# A nanobody against an actinomycete antibiotic biosynthesis monooxygenase

The starting design was a nanobody (VHH) modelled against a mostly helical patch of an antibiotic biosynthesis monooxygenase from Actinomycetes. All structures and binding effects described here were computed, and none was measured.

Target sequence, possibly a single domain: MTVIYRVDKFVVPEQARDQFWTNVRWTHSVLRSQPGFLDDVLLEKQSGPGRFNIVTIVRWSSTDDLTAAGTAVEKAHHAAAFQPAEFFRSAGIEADLGNYIAAQP

Starting nanobody: QVKLEESGGGLVQAGGSLRLSCAASGSISSLVLMGWFRQAPGKEREFVADILLSNGSAYYADSVKGRFTIYRDNYKNTVYLQMNSLKPEDTAVYYCNAIDKKSRKDYWGQGTQVTVSS

Computed backbone of the complex, before any changes:
């Protein structure tokens, strides 16, 4: 079993923070209901010079489960007429998205 | 516009049980998630549990896992939090929260006090 880490990094302006977190709580509730979900961690920057102020991490039991969960989220967003990219653009949110595996240094 | 009304708080001895209720009214057809947060004096509000209204999937904070159960009624407009094996550390004002997919806003109740004495 290769655990997949979906790591999303965001620059979220102050005035968008409440709406951003509301959308994250909804999206992560869908993710938590999906096969292969292991856990999630929602982080705010406490200190440091890095530009991203919010990071979300979700662990998946397989790539197939991650892909299926992405489809489930897209379906939920489509049913709500929600377009994440449009929300990010209009709210001034920058996102850096990626899938990772544990490194063996 | 959504209104959330909590009830069921009170004073209980350690080891006891309470059930909180949150009734949603108003434009509730677009609610997607309901849940509970709590705030003890001098502390930040913290997540307790939530339930996805489409399929009943529940999620819990580690501190309450195994002791608290969130569930909804058949009408889907009321969410309950069954709190068992209560500890003094569970003492807080408990707030109902709901997320509306159309406004992309959350709504908060006014809170209900839970006090657990030893």
């Amino acid at each position: 079993m290769t655990v997949i880490y979906r790591v999303d990094k965001f620059v979220v302006p102050e005035q968008a923070r409440d709406q951003f977190w509301t959308n994250v709580r909804w999206t992560h509730s869908v993710l938590r209901s999906q096969p292969g979900f292991l856990d999630d961690v929602l982080l705010e920057k406490q200190s440091g010079p890095g530009r991203f102020n919010i990071v979300t991490i979700v662990r998946w039991s397989s790539t197939d489960d991650l892909t299926a969960a992405g489809t489930a989220v897209e379906k939920a967003h489509h049913a709500a007429a929600f377009q994440p990219a449009e929300f990010f653009r209009s709210a001034g949110i920058e996102a850096d998205l990626g899938n990772y595996i544990a490194a063996q240094p | 516009q959504v209104k959330l009304e909590e009830s069921g708080g009170g004073l209980v001895q350690a080891g006891g049980s309470l059930r909180l209720s949150c009734a949603a009214s108003g434009s509730i057809s677009s609610l997607v998630l309901m849940g509970w947060f709590r705030q003890a004096p001098g502390k930040e509000r913290e997540f307790v549990a939530d339930i996805l209204l489409s399929n009943g999937s529940a999620y819990y904070a580690d501190s309450v896992k195994g002791r608290f159960t969130i569930y909804r009624d058949n009408y889907k407009n009321t969410v309950y939090l069954q709190m068992n094996s209560l500890k003094p550390e569970d003492t807080a004002v408990y707030y109902c929260n709901a997320i509306d997919k159309k406004s992309r806003k959350d709504y908060w109740g006014q809170g209900t006090q839970v006090t657990v004495s030893s």

Numbering runs sequentially along each chain, without an antibody scheme. The nanobody's CDR1 placed Val32 against target Trp26 and Leu33 against Ser29. In CDR2, Leu52 lay over target Ser29 and Val30, Ser57 met Ser33, and Tyr59 met Arg32. Target Arg25 was surrounded by framework Phe37, a hydrogen bond from Asn97 and a salt bridge from Asp106. Also in CDR3, Ile99 covered target Thr22, Arg25 and Trp26, while Lys101 and Arg104 reached the loop region around Ala80 to Phe82.

Every substitution was made in the nanobody. Each variant was built from and compared with the reference, the best design up to that point.

## The CDR3 edge and CDR1

With K105R, predicted binding was about the same. Lys105 had only grazed target Thr22, and arginine did likewise, so exchanging one positive side chain for another at the rim seemed to matter little. The starting design remained the reference.

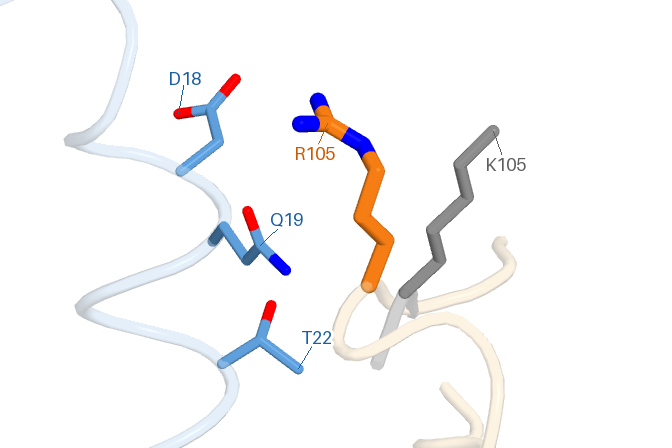
K105R near target Asp18, Gln19 and Thr22, with the old side chain gray, the new one orange and the target's residues blue. Here and below, any dashes link polar atoms that lie close in one sampled model; only those that persist from model to model count as bonds in the text.

The L33R variant was predicted to bind far worse and was dropped. Leu33 had rested against target Ser29, but with arginine the complex could not be modelled confidently. A long, charged side chain may be hard to accommodate so close to the helix and its Arg25.

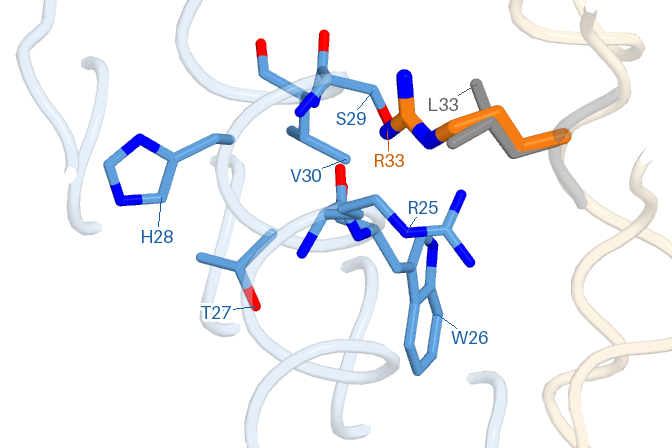
L33R laid onto the reference pose, with target Arg25 through Val30.

## Around target Trp26 and Val30

K101M was expected to be a stronger binder and became the reference. Lys101 had lain against target Trp26 and Ala80, whereas methionine contacted Trp26 and Phe82. Methionine is similarly long and flexible but uncharged, which probably suited these aromatic neighbours.

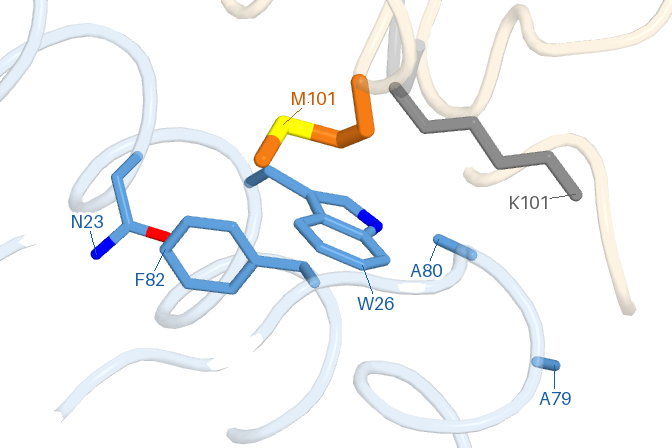
K101M among target Asn23, Trp26, Ala79, Ala80 and Phe82.

V32W gave a far weaker predicted binder. Val32 had touched target Trp26, but the tryptophan met Val30 instead and the nanobody moved. CDR2 lost contacts with target Val30, Arg32 and Ser33, while the binder's Asp50 formed a salt bridge with Arg25. The large ring apparently did not fit the original arrangement, and the reference was kept.

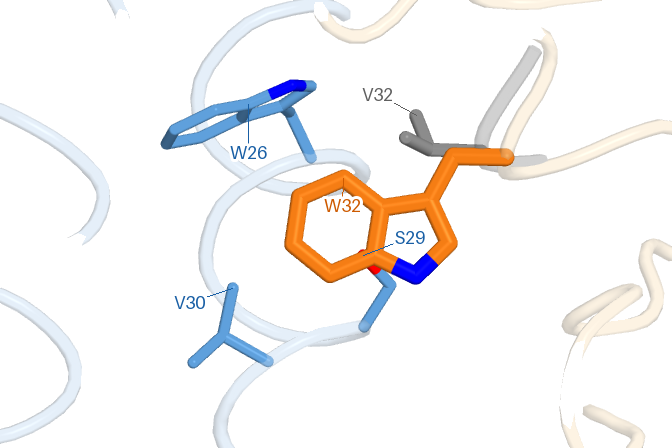
V32W beside target Trp26, Ser29 and Val30, with the old binder laid onto the new pose.

L52I was predicted to bind better and was carried forward. Isoleucine kept leucine's contacts with target Ser29 and Val30 and also reached Trp26, suggesting that branching nearer the backbone fitted this surface more closely. Elsewhere, the binder's Arg104 gained a hydrogen bond to Gln19 and contact with Phe87, although Ser57 loosened from Ser33.

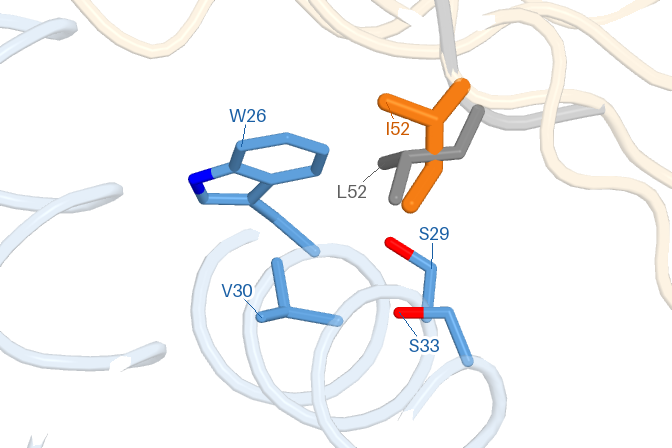
L52I beside target Trp26, Ser29, Val30 and Ser33.

## The two ends of the site

Together, S57Y, D100E and R104P produced what was expected to be a stronger binder, which became the reference. Ser57 had merely brushed target Ser33; tyrosine lay against Arg32 and Ser33 and hydrogen-bonded to the Arg32 backbone. Glu100 only skimmed Thr22, where aspartate had made no steady contact.

Pro104 gave up arginine's hydrogen bond to target Gln19 but nestled against Gln19, Thr22, Phe82 and Phe87, and the backbone of the binder's Ser103 now bonded to Gln19. Proline may have stiffened the loop while offering the phenylalanines a nonpolar surface, though the gain could not be assigned to any one substitution.

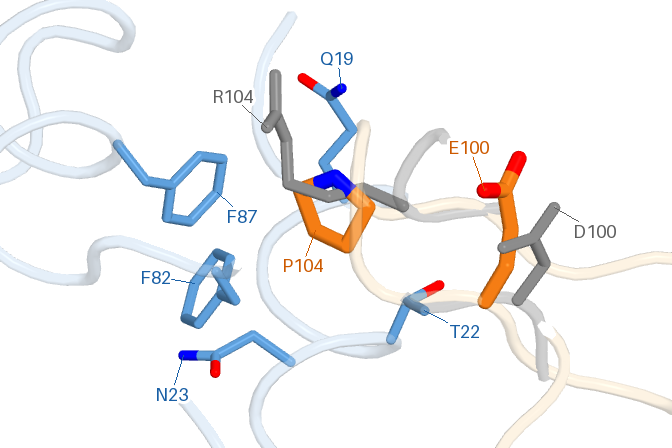
R104P and D100E with target Gln19, Thr22, Asn23, Phe82 and Phe87.

The combination of N97P, M101L and S103G was predicted to bind far worse and was not kept. Pro97 lost the hydrogen bond to target Arg25, and Gly103 lost the backbone bond to Gln19. Leu101 retained Trp26 and Phe82, but not Asn23 and Ala80, which Met101 touched in this reference. The nanobody shifted, bringing its Glu44 near the like-charged target Glu14. Any of the substitutions could have contributed.

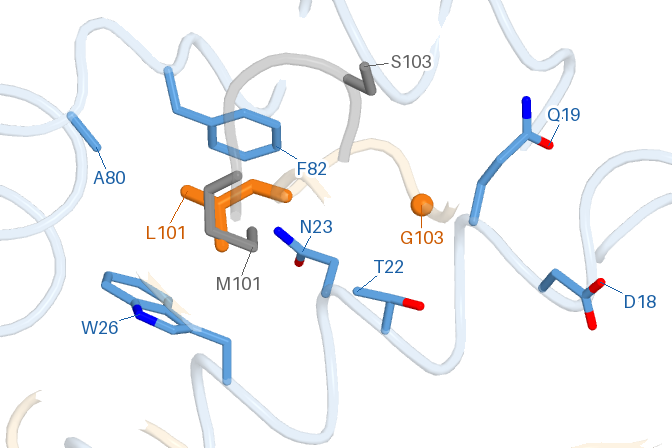
M101L and S103G with target Asp18, Gln19, Thr22, Asn23, Trp26, Ala80 and Phe82.

## The helix face from Arg25 to Ser33

For I52W, the prediction was far worse binding, so isoleucine stayed. Ile52 had sat against target Trp26 and Ser29, whereas tryptophan left no reliable placement for the nanobody. The space was probably too small for an indole ring.

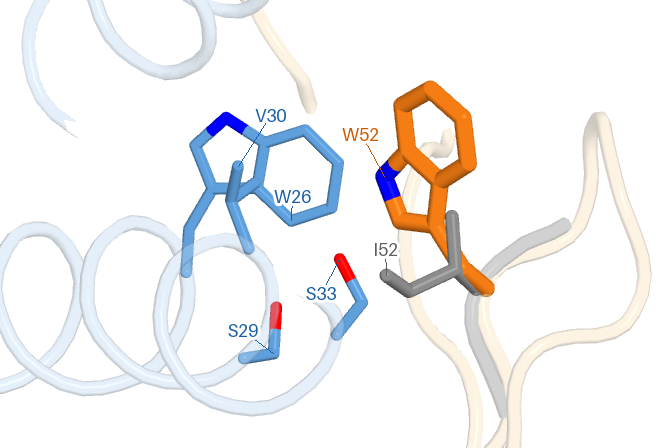
I52W laid onto the reference pose, with target Trp26, Ser29, Val30 and Ser33.

A variant carrying V32I, Y57S and M101K was expected to be a far weaker binder and was discarded. Ile32 touched target Ser29 instead of Trp26, and Ser57 scarcely reached Arg32. Lys101 replaced methionine's broad contact with a backbone hydrogen bond to Trp26. In the displaced complex, the binder's Leu33 and Ile52 also left Trp26. Losing nonpolar cover on that ring was a plausible cause, though no substitution was isolated.

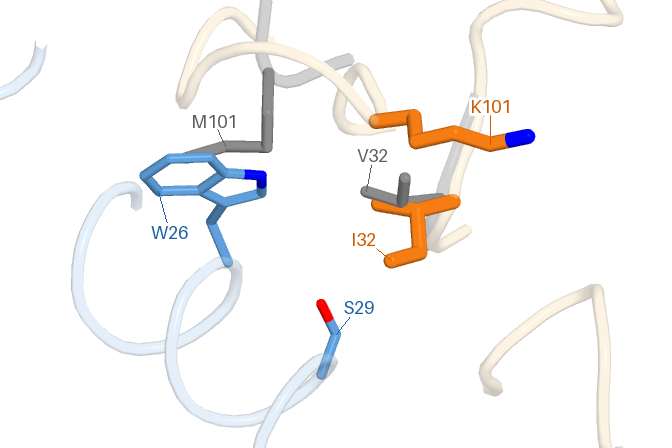
M101K and V32I with target Trp26 and Ser29, the old binder laid onto the new pose.

N97V alone was predicted to bind far worse and was rejected. Asn97 had hydrogen-bonded to target Arg25, and with valine no dependable complex emerged. Neither valine nor the earlier proline has a side chain able to accept that bond, which suggested that Arg25 needed a polar partner here.

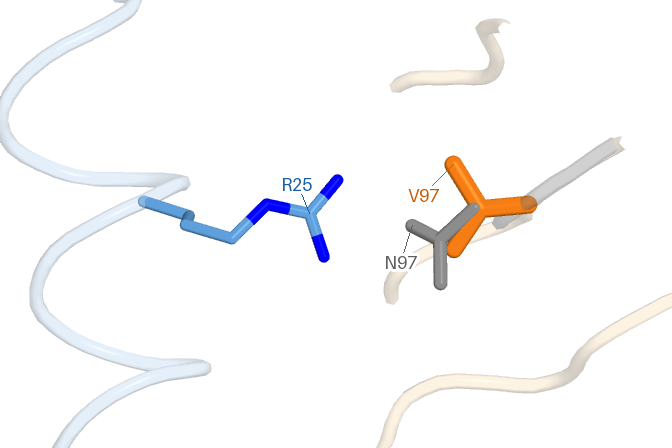
N97V laid onto the reference pose, beside target Arg25.

Y57Q was expected to be a weaker binder, so tyrosine was retained. Glutamine still touched target Ser33 but lost both the contact with Arg32 and the hydrogen bond to its backbone. Tyrosine's flat ring and hydroxyl therefore appeared useful in their own right.

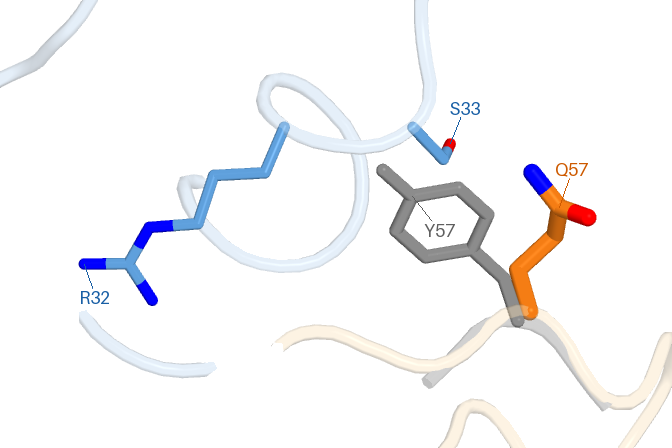
Y57Q beside target Arg32 and Ser33.

## The nonpolar contacts of CDR3 and CDR1

With I99T, M101W and S103Y, the nanobody was predicted to bind far worse, and the reference stood. Ile99 had covered target Thr22 and Arg25, Met101 had fitted among Asn23, Trp26, Ala80 and Phe82, and Ser103 had bonded to Gln19. The variant could not be placed with confidence. Crowding by the new rings or the loss of nonpolar surface at position 99 might have been responsible.

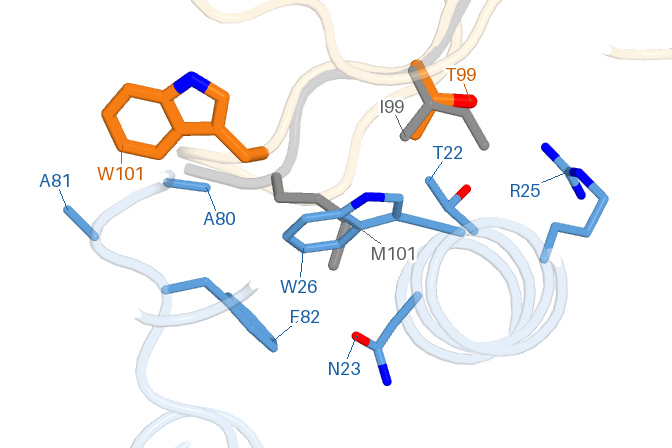
M101W and I99T with target Thr22, Asn23, Arg25, Trp26, Ala80, Ala81 and Phe82.

Combining V32I, L33F and Y57F also gave a far weaker predicted binder, which was set aside. In the reference, Val32 touched target Trp26 and Leu33 touched both Trp26 and Ser29. The variant enlarged both and removed the Tyr57 hydroxyl, the likely donor to the Arg32 backbone. Its placement was too uncertain to show which change mattered.

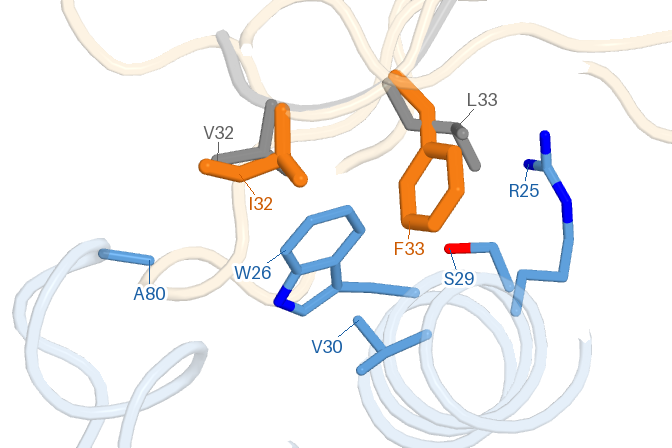
L33F and V32I laid onto the reference pose, with target Arg25, Trp26, Ser29, Val30 and Ala80.

## Side-chain size around target Trp26 and Ser29

I52G was predicted to bind worse and was not adopted. Glycine left target Trp26 and hardly reached Ser29. The binder's Leu33 moved from those residues to Arg25, Tyr57 lost its hydrogen bond, and new salt bridges from Asp50 to target Arg25 and Arg32 did not compensate. With glycine and tryptophan both faring poorly, position 52 seemed to need a medium-sized aliphatic group.

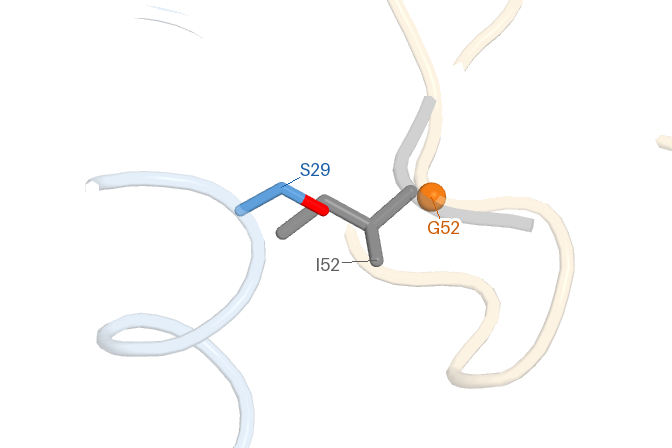
I52G beside target Ser29, with the old binder laid onto the new pose.

The single substitution M101Y was expected to make a far weaker binder, and methionine stayed. Tyrosine made a backbone hydrogen bond to target Trp26 in place of methionine's contacts with Asn23, Trp26, Ala80 and Phe82. As the nanobody repositioned, it lost the Ser103 bond to Gln19, the Pro104 contact with Phe87 and the Asp106 salt bridge to Arg25. A rigid ring probably could not follow the space that methionine filled.

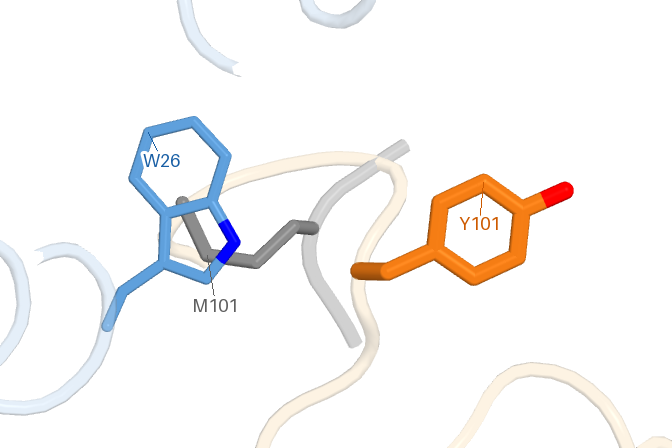
M101Y beside target Trp26, with the old binder laid onto the new pose.

Predicted binding was worse with L33T, leaving the reference unchanged. Threonine hydrogen-bonded to target Ser29 but gave up leucine's nonpolar contact with Trp26 and Ser29. The nanobody settled differently, with Val32 and Ile52 off Trp26 and Asp50 again paired with target Arg25 and Arg32. The added polar contacts apparently did not repay the lost packing.

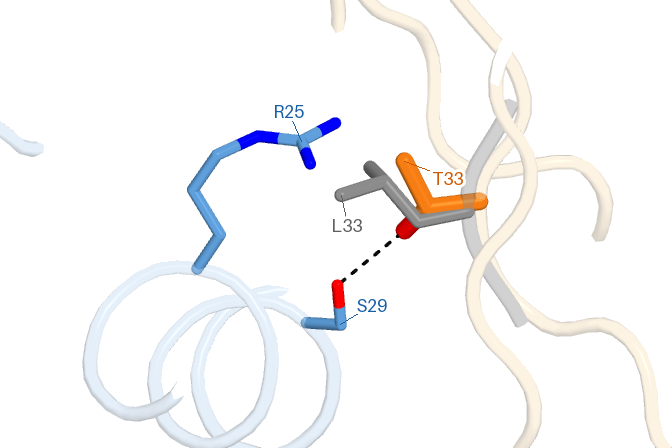
L33T with target Arg25 and Ser29, the old binder laid onto the new pose.

V32K, Y57S and M101I together were predicted to bind far worse and were not kept. Lys32 still touched target Trp26 and added Ala80, while Ile101 kept methionine's contacts except Ala80. Ser57 lost tyrosine's hold on Arg32, and the binder's Ser103 lost its bond to Gln19. So much contact survived that the size of the drop was not fully explained, though a charge beside Trp26 may have contributed.

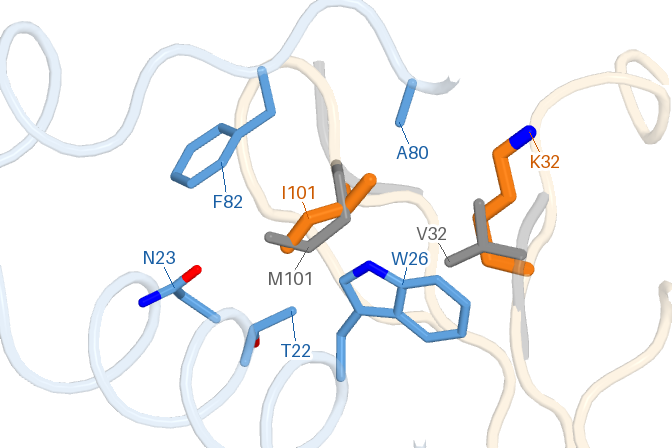
M101I and V32K with target Thr22, Asn23, Trp26, Ala80 and Phe82.

## What the target wants from a binder

The best design carried L52I, S57Y, D100E, K101M and R104P. It was predicted to bind far better than the start, with a confidently modelled interface.

Final nanobody: QVKLEESGGGLVQAGGSLRLSCAASGSISSLVLMGWFRQAPGKEREFVADIILSNGYAYYADSVKGRFTIYRDNYKNTVYLQMNSLKPEDTAVYYCNAIEMKSPKDYWGQGTQVTVSS

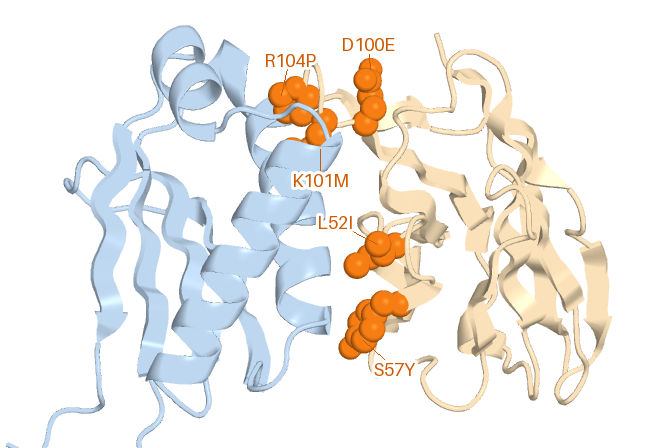
The whole final complex, with the target pale blue, the binder pale orange and side chains that differ from the start as orange spheres.

The predictions favored moderately sized nonpolar side chains around target Trp26: the binder's Val32, Leu33 and Ile52, with flexible Met101 extending to Phe82. At target Arg25, they favored keeping the hydrogen bond from Asn97. Phe37, Ile99 and the Asp106 salt bridge completed that surround, but were never tested individually.

At one end of the site, the predictions favored Tyr57, which joined Tyr59 against target Arg32 and bonded to its backbone. At the other, the favored design placed Pro104 against Phe82 and Phe87 and the Ser103 backbone against Gln19, although neither Pro104 nor Glu100 was shown to help alone. Position 105 accepted lysine or arginine.

The predictions argued against large aromatic rings at binder positions 32, 52 and 101, positive charge at 33 or 101, and smaller residues at 33 or 52. New Asp50 salt bridges appeared only in variants expected to bind more weakly, so extra ion pairs were no apparent substitute for a close nonpolar fit around Trp26.